# Designing a minibinder for bacterial 3-deoxy-D-manno-octulosonate 8-phosphate phosphatase

The most distinctive residue of this site is a tyrosine, the only one there, on a target strand surrounded by lysines. The target is 3-deoxy-D-manno-octulosonate 8-phosphate phosphatase, a bacterial enzyme that helps make a sugar of the outer-membrane lipopolysaccharide. The binder is a 72-residue minibinder. Both the complexes and the verdicts on binding were computed, by scoring modelled interfaces; nothing was measured.

Target sequence: MSKKLNELTKRARSIRLIGMDVDGVLTSGEIVVLQTGEEIKFWNAKDRLLLAHLGKTDIPLRCAWITGRASKAVTSAAKDLKIKYVVQKSHDKKGAFDKILKKEKLSYAQAAFIGDDLIDLGLLRRVGLSVCPRDAASDVKKIVHYVSPYKGGRGVVRDVLELILKAQNKWDSITRHYLA

Starting design: MSELLTLEEIIKLIEEIDPDPEAWEIFQEFDDDDGWIMLAYNKESGLWYKFKEKGEEGDDILYKFTDIEEEE

Co-folded model of the target and the binder:
């Protein structure tokens, strides 16, 4: 196992909460606007399968979505997936995440965050496992612990969840569930 | 009662209370007993406006205002 993979595995073992941006992480960041003015979000099926599984089980890994926008699509998707925490209209992602950590009684060392742009730097420099998608801003890539080979909306969330669950020896129970 | 609100209606309501859209954050959390809870936080006043899920209409979750709490 490479030295870098060993370090990522150590960080991932401690994670109990994973926060993530919506646009550019759960989605590609592309905007499709209908004639009504409504926006369509494209979710990745591989991300959703694993998020849905976590929402249905007692695996001790909480998910939080933090976005600067307010969107019915985000609310609906989070309800369908039973995402524990959703913060919308956030202009201070660090402050919002701090409130979630306090409620969960967790330290930054027990938290991961997936972010893609400059607004995420404050959180990314503080969390125990920082991640960005392949197409994140260059300044973000310079500071994160792990640059995923997957682009935003193209499997980055799935990739990071697999990393964490494998490091915690919980991936085999998930595959056994689907083999049954 | 006509006091059930969608997310869009809640956003309009809080902007009437404080028209600065950057003053507000919306926290949503799943509670095993209460279902979805929405908390509109105003950074200037330090007040939390709390709404609890009471149903659905089409694709909309419907919430009912329950109380206002001060930040501790």
């Amino acid at each position: 196992m490479s030295k870098k993979l060993n370090e990522l595995t150590k960080r991932a073992r401690s994670i109990r909460l994973i926060g993530m941006d919506v646009d550019g992480v759960l989605t590609s960041g592309e905007i499709v606007v209908l004639q009504t003015g409504e926006e369509i979000k494209f979710w990745n099926a591989k991300d959703r399968l694993l998020l849905a599984h976590l929402g249905k089980t007692d695996i001790p890994l909480r998910c939080a979505w933090i976005t600067g926008r307010a969107s019915k699509a985000v609310t609906s998707a989070a309800k369908d997936l039973k995402i524990k925490y959703v913060v919308q209209k956030s202009h201070d992602k660090k402050g919002a995440f701090d409130k979630i950590l306090k409620k969960e009684k967790l330290s930054y060392a027990q938290a991961a965050f997936i972010g893609d742009d400059l607004i995420d730097l404050g959180l990314l420099r503080r969390v125990g496992l920082s991640v960005c998608p392949r197409d994140a801003a260059s300044d973000v890539k310079k500071i994160v612990h792990y640059v995923s080979p997957y682009k935003g909306g193209r499997g980055v969330v799935r990739d990071v969840l697999e990393l964490i669950l494998k490091a915690q020896n919980k991936w085999d129970s998930i595959t056994r569930h689907y083999l049954a | 009662m006509s006091e059930l609100l969608t997310l869009e209606e809640i956003i309009k309501l809080i902007e009437e209370i404080d028209p600065d859209p950057e003053a507000w954050e919306i926290f949503q959390e799943f509670d095993d007993d209460d279902g979805w809870i929405m908390l509109a936080y105003n950074k200037e006043s330090g007040l939390w406006y709390k709404f609890k899920e009471k149903g659905e209409e089409g694709d909309d979750i419907l919430y009912k205002f329950t109380d206002i709490e001060e930040e501790e």

The tyrosine is Tyr85 of the target, followed along the strand by Val86, Val87 and Gln88. The binder's first strand, residues 25 to 30, lay beside it, with backbone hydrogen bonds from Ile26, Gln28 and Phe30 to the target's Gln88, Val86 and Lys84. Around this strand pair, acidic binder residues faced target lysines: Glu29 met Lys103, Glu53 and Glu56 met Lys79, and Asp60 met Lys72. Each design below is compared with the parent, the best design at that point.

## D60Y

The D60Y design was predicted to bind worse than the parent. Asp60, on the binder's fourth strand, had formed a salt bridge with the target's Lys72. The model found no reliable placement for the design, so the contacts of Tyr60 are unknown. Tyrosine carries no negative charge to offer Lys72, which may explain the loss. The parent was kept.

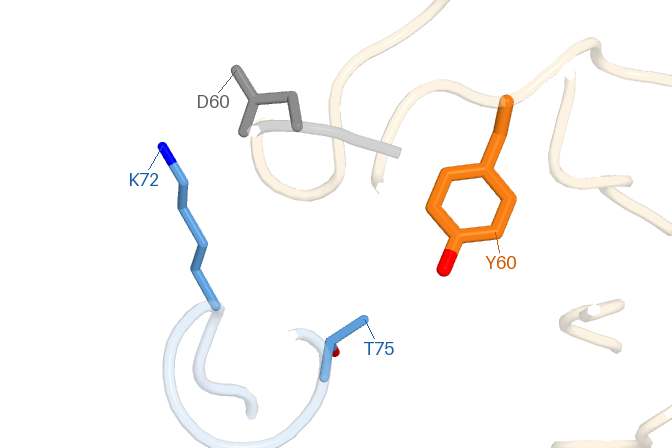
D60Y laid onto the earlier design's pose, near the target's Lys72 and Thr75, with the old side chain gray, the new one orange and the target's residues blue. Here and below, any dashes link polar atoms that lie close in one sampled model; only those that persist from model to model count as bonds in the text.

## E25K + I26Y

Replacements E25K and I26Y, made together at the start of the first strand, were predicted to be strongly deleterious. In the parent, Glu25 hydrogen-bonded to the target's Ser90 and packed against it, while Ile26 paired with Gln88 through the backbone and rested on Lys89. The new interface could not be modelled with confidence. Lys25 puts a positive charge into a lysine-rich site, a plausible source of repulsion, but the two replacements were not separated. The parent stayed.

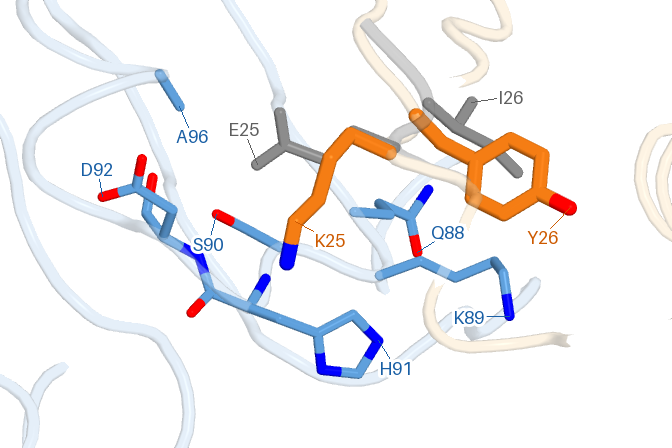
E25K and I26Y laid onto the earlier design's pose, with the target's Gln88, Lys89, Ser90, His91, Asp92 and Ala96.

## I26T + E56S

The design with I26T and E56S was predicted to bind far worse. Ile26 had covered the target's Lys89 beside its backbone pairing with Gln88, and Glu56, on the third strand, had formed a salt bridge with Lys79. No dependable pose emerged to show what replaced these contacts. Threonine is smaller and more polar than isoleucine, and serine has no charge for Lys79, so either change could have contributed. Neither was carried forward.

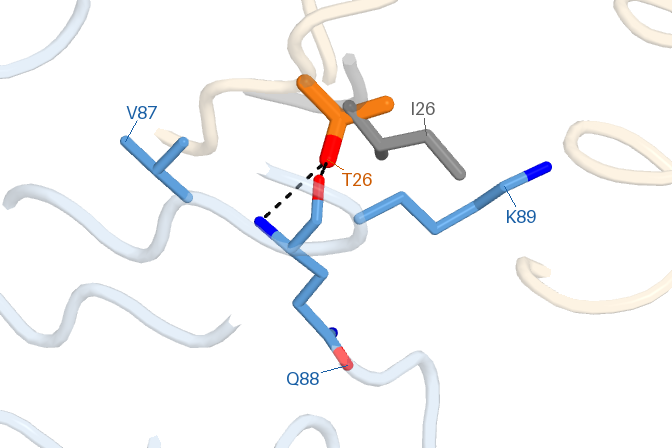
I26T beside the target's Val87, Gln88 and Lys89.

## F27K + I61Y

Together, F27K in the first strand and I61Y in the fourth were predicted to be severely damaging. Phe27 had packed on the target's Val87, Ala96 and Lys99, and Ile61 on Lys79. The modelled placement was too uncertain to yield new contacts. A lysine at position 27 swaps a greasy ring for a positive charge near Lys99, which probably suits this pocket poorly. How much I61Y added is unknown, and the parent remained in place.

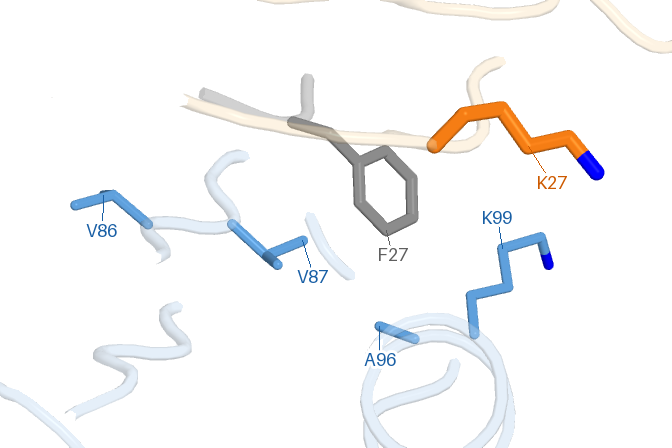
F27K laid onto the earlier design's pose, with the target's Val86, Val87, Ala96 and Lys99.

## E15S + I26V

Pairing E15S, in the first helix, with I26V, in the first strand, gave a design predicted to bind far worse. Glu15 had sat near the target's Lys89 without a firm contact; Ile26 had packed on that same lysine and paired with Gln88. Again the model gave no trustworthy interface. Valine is greasy like isoleucine but smaller, and serine removes a negative charge near Lys89. Such modest changes hardly account for so large a drop, and the contacts do not explain it. The parent was retained.

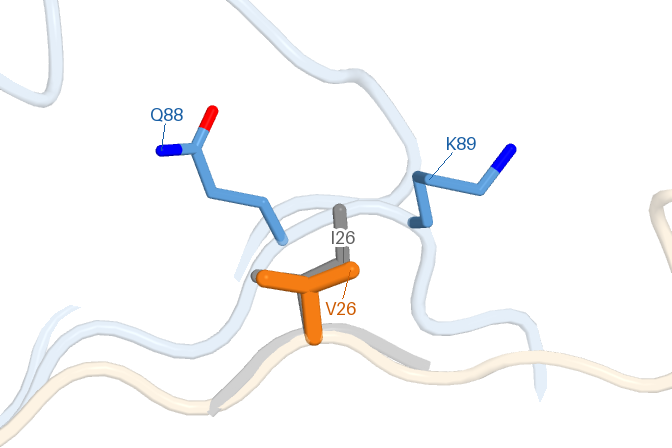
I26V beside the target's Gln88 and Lys89.

## F30L

At the end of the paired stretch, F30L was predicted to be beneficial, and it became part of the new parent. Phe30 had met the target's Lys84 only through its backbone. Leu30 kept those backbone hydrogen bonds and also packed on Lys82. Leucine's compact, greasy side chain may lie well along the carbon chain of that lysine. As the only replacement in the design, F30L can take the credit for the gain.

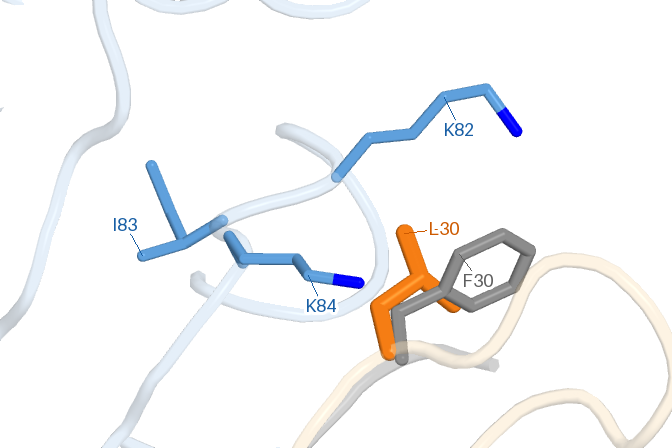
F30L beside the target's Lys82, Ile83 and Lys84.

## Q28E + E56Y

Replacements Q28E and E56Y were jointly predicted to be highly deleterious. Gln28, in the middle of the first strand, had paired with the target's Val86 through the backbone and hydrogen-bonded to Gln88. Glu56 had held its salt bridge with Lys79. With no confident model of the new interface, the fate of these contacts is unclear. Tyr56 cannot supply the negative charge that Lys79 had faced, which may be part of the cost; the share due to Glu28 cannot be told. The parent, with Leu30, was unchanged.

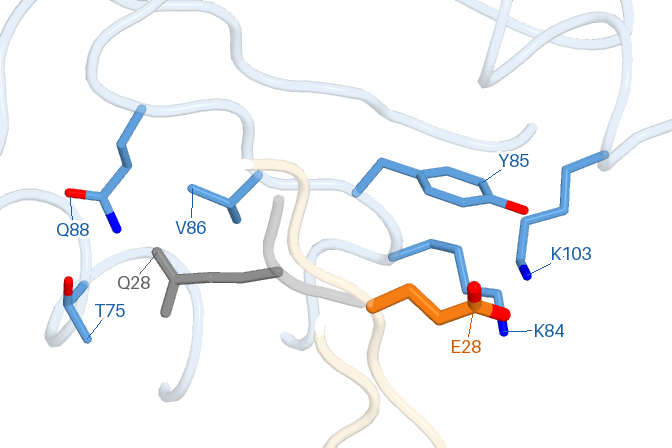
Q28E with the target's Thr75, Lys84, Tyr85, Val86, Gln88 and Lys103.

## I26K

On its own, I26K was predicted to make binding far worse. In this parent, Ile26 packed on both Gln88 and Lys89 of the target and kept its backbone pairing with Gln88. The model could not place the new design reliably. A lysine here would bring a positive charge close to Lys89, so repulsion is a reasonable inference. With nothing else altered, the large drop belongs to this replacement, which was not adopted.

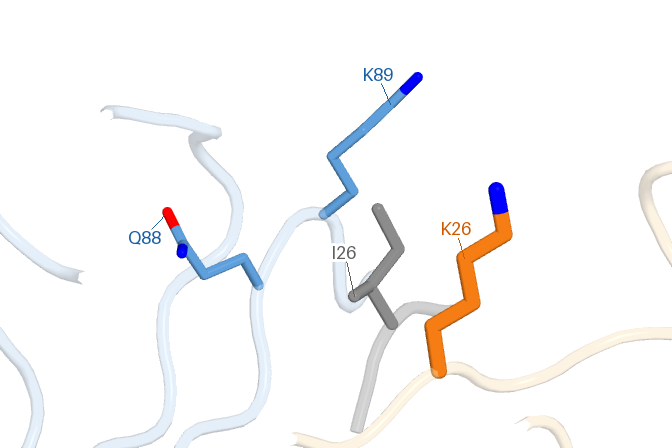
I26K beside the target's Gln88 and Lys89.

## Y41F

For Y41F, on the second strand, the prediction was neutral: binding about equal to the parent's. Tyr41 had packed on the target's Lys99, and Phe41 did the same. The two side chains differ only by a hydroxyl group, which had no recorded contact with the target and so appears dispensable. The parent kept its tyrosine.

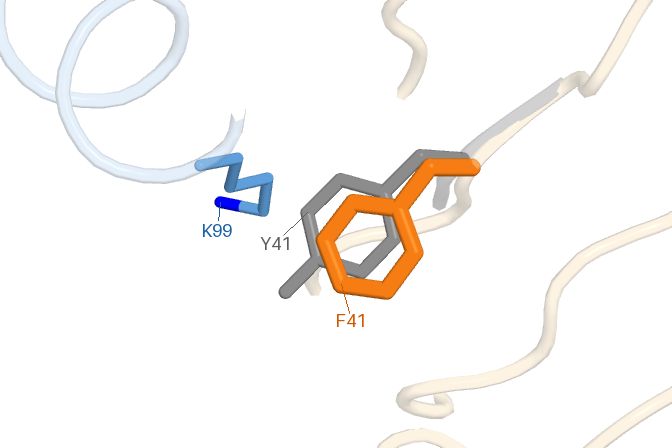
Y41F beside the target's Lys99.

## E25G + E29R

The design carrying E25G and E29R was predicted to bind worse. Glu25 had hydrogen-bonded to and packed on the target's Ser90; Gly25 only came near Gln88 and Lys89. Glu29 had packed on Tyr85 and Lys103 and bridged to Lys103. Arg29 kept the packing but set a positive charge against that lysine, a likely penalty. A new salt bridge from Glu15 to Lys89 and new packing of Gln28 on Val86 did not make up the difference. Neither replacement was kept.

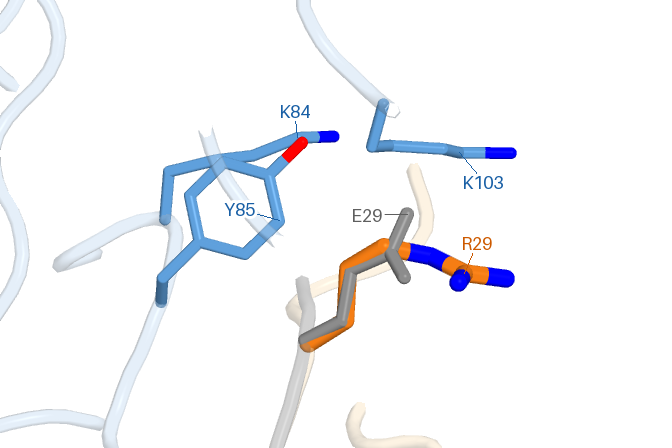
E29R with the target's Lys84, Tyr85 and Lys103.

## E25D + E29R

With E25D in place of the glycine, again beside E29R, the design was predicted to be inferior to the parent. Asp25 preserved the hydrogen bond to the target's Ser90 but lost the packing, in keeping with its shorter side chain. Arg29 once more packed on Tyr85 and Lys103 while facing Lys103 with like charge, which probably hurt. Elsewhere, Glu71 gained a salt bridge with Lys99, and the backbone of Glu72 a hydrogen bond to Lys102. The effects of the two replacements remain entangled, and the parent stood.

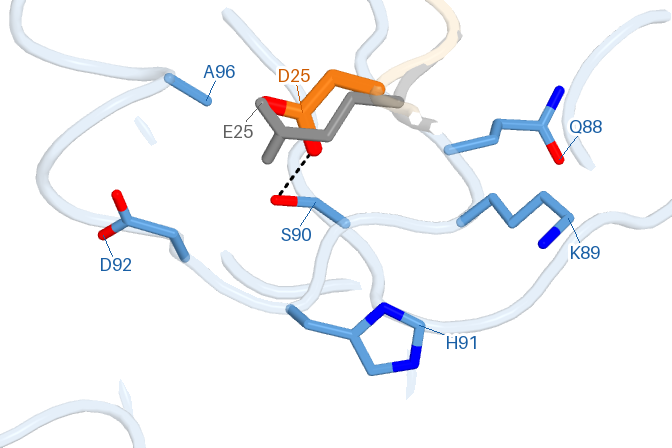
E25D with the target's Gln88, Lys89, Ser90, His91, Asp92 and Ala96.

## I26W + L30W

Two tryptophans, I26W and L30W, were predicted to be tolerated, with binding about the same as the parent's. Trp26 kept the backbone pairing with Gln88 and the packing on Gln88 and Lys89, and added Ala70 of the target. Trp30 reproduced the contacts of Leu30 with Lys82 and Lys84. Meanwhile Glu22 lost its packing on His91, and Glu29 its packing on Lys103. The gained and lost contacts may have offset one another. The parent kept Ile26 and Leu30.

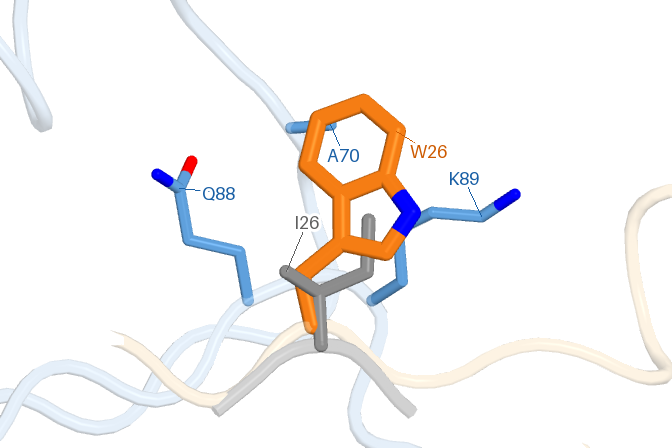
I26W with the target's Ala70, Gln88 and Lys89.

## L7P

In the first helix, L7P was predicted to be damaging. Leu7 had hovered near the target's Ser71, Thr75 and Gln88 without a firm contact, and Pro7 had no steady contact at all. Packing also disappeared elsewhere: Glu22 on His91, Glu25 on Ser90 and Trp36 on Val86. Part of the cost may be the loss of leucine's larger greasy side chain, though the contacts do not show how a change here led to the more distant losses. The parent was not altered.

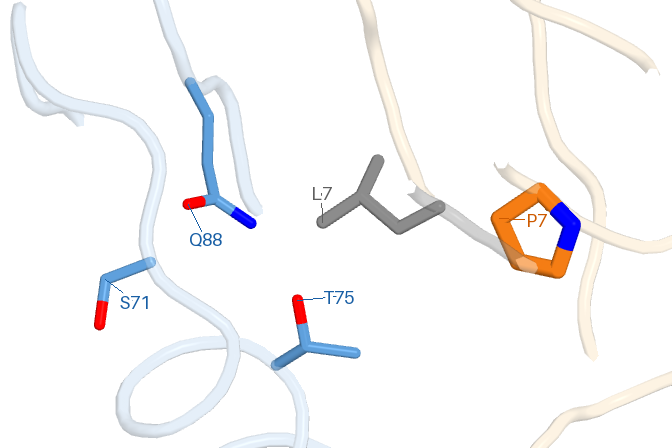
L7P with the target's Ser71, Thr75 and Gln88.

## D31E + W48F

The combination of D31E, in the first strand, and W48F, in the third, was predicted to bind better, and both replacements entered the new parent. Position 31 had no steady target contact before or after. Trp48 had packed on the target's Lys99, and the smaller aromatic Phe48 still did. The new contacts arose elsewhere: Glu29 packed on and bridged to Lys84, and Glu71 bridged to Lys99. These added charge pairs may underlie the gain, but it cannot be assigned to either replacement.

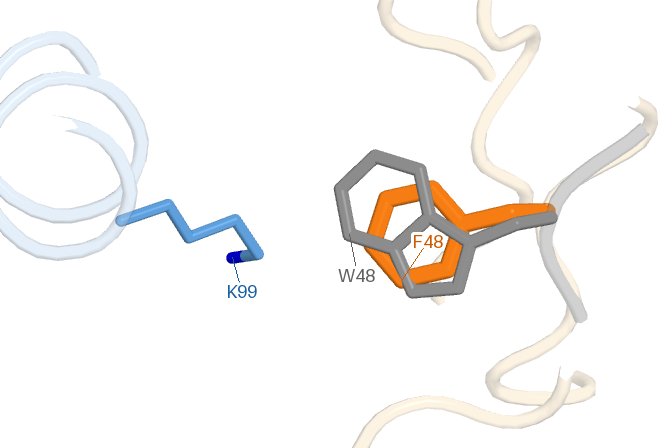
W48F beside the target's Lys99.

## Q28L + F48D

Replacements Q28L and F48D were together predicted to be strongly advantageous, and both were carried into the new parent. Gln28 had hydrogen-bonded to the target's Thr75 and Gln88. Leu28 gave up those bonds, kept the backbone pairing with Val86 and packed on that valine, a greasy match that may have helped. Phe48 had packed on Lys99, whereas Asp48 made no steady contact. Phe27 gained Tyr85 and Ile100 but lost Ala96; Glu25 gained packing on Val87, and Tyr41 lost Lys99. The two replacements were never tested apart.

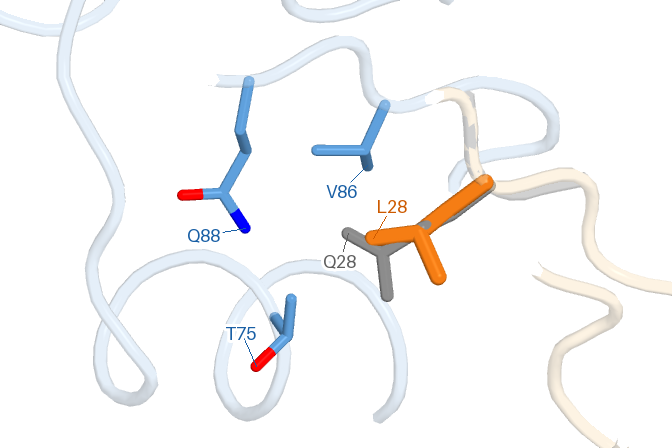
Q28L with the target's Thr75, Val86 and Gln88.

## L7A + E22P

The design with L7A and E22P, in the first helix and a loop, was predicted to bind far worse. Leu7 had been close to Ser71, Lys72, Thr75 and Gln88 of the target; the smaller Ala7 had no steady contact, a possible source of loss. Pro22 still packed on His91, as Glu22 had. Glu15 gained a salt bridge with Lys89, but Leu30 lost packing on Ile83, Trp36 its hydrogen bond to the backbone of Thr75, and Glu53 its packing on Lys79. The split between the two replacements is unresolved, and neither was adopted.

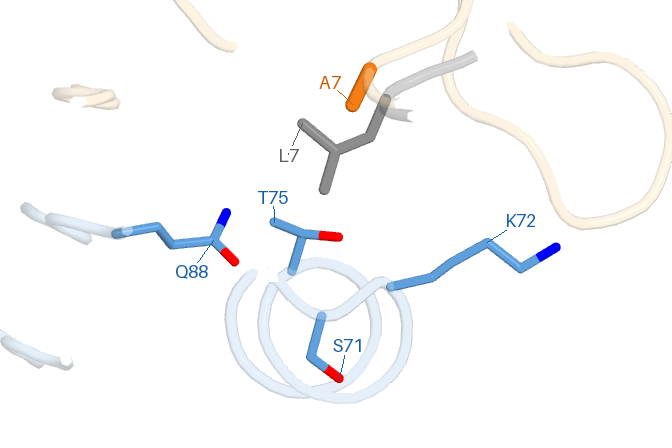
L7A with the target's Ser71, Lys72, Thr75 and Gln88.

## The best design

The best design overall was the parent carrying Q28L, F30L, D31E and W48D relative to the start. It was predicted to bind far better than the starting design, through a confidently modelled interface.

Final design: MSELLTLEEIIKLIEEIDPDPEAWEIFLELEDDDGWIMLAYNKESGLDYKFKEKGEEGDDILYKFTDIEEEE

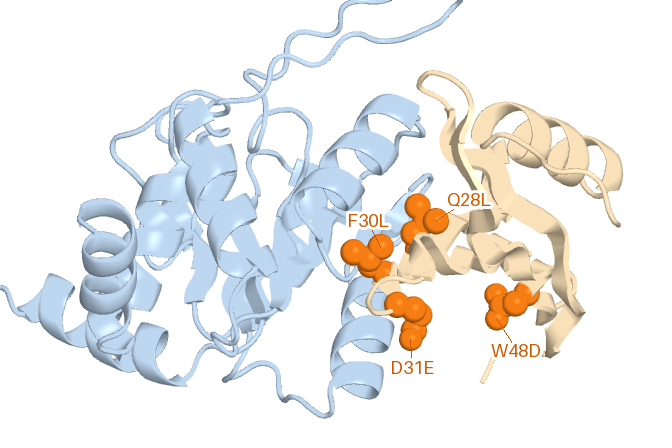
The whole final complex, with the target pale blue, the binder pale orange and the side chains that differ from the start shown as orange spheres.

## What this target wants from a binder

The predictions favor a binder strand paired with the target's Tyr85 to Gln88 strand, with greasy side chains at positions 26, 27, 28 and 30. Position 26 is the most heavily tested: lysine alone was predicted to be very damaging, and threonine, valine and tyrosine appeared only in poor pairs. Isoleucine is the safe choice, with tryptophan tolerated alongside L30W. Leucine at 30 has support from a single replacement. Leucine at 28 looks promising against Val86, though it arrived with F48D. Phenylalanine at 27 suits the surface formed by Tyr85, Val87 and Ile100, and the lysine tried there fared badly in a pair.

Around that core, the many lysines call for acids. Asp60 opposite Lys72 has the clearest support, since D60Y alone was predicted to weaken binding. Glu29 facing Lys84 and Lys103, Glu56 facing Lys79, and Glu25 near Ser90 and Lys99 are also worth keeping, although their replacements were tested only in combinations. Leu7 merits caution: proline there was predicted to be harmful by itself, despite the lack of firm contacts.

Position 41 accepts tyrosine or phenylalanine, and position 48 does not seem to need an aromatic residue. Above all, the predictions advise against adding positive charge beside the target's lysines, or giving up greasy cover along the paired strand.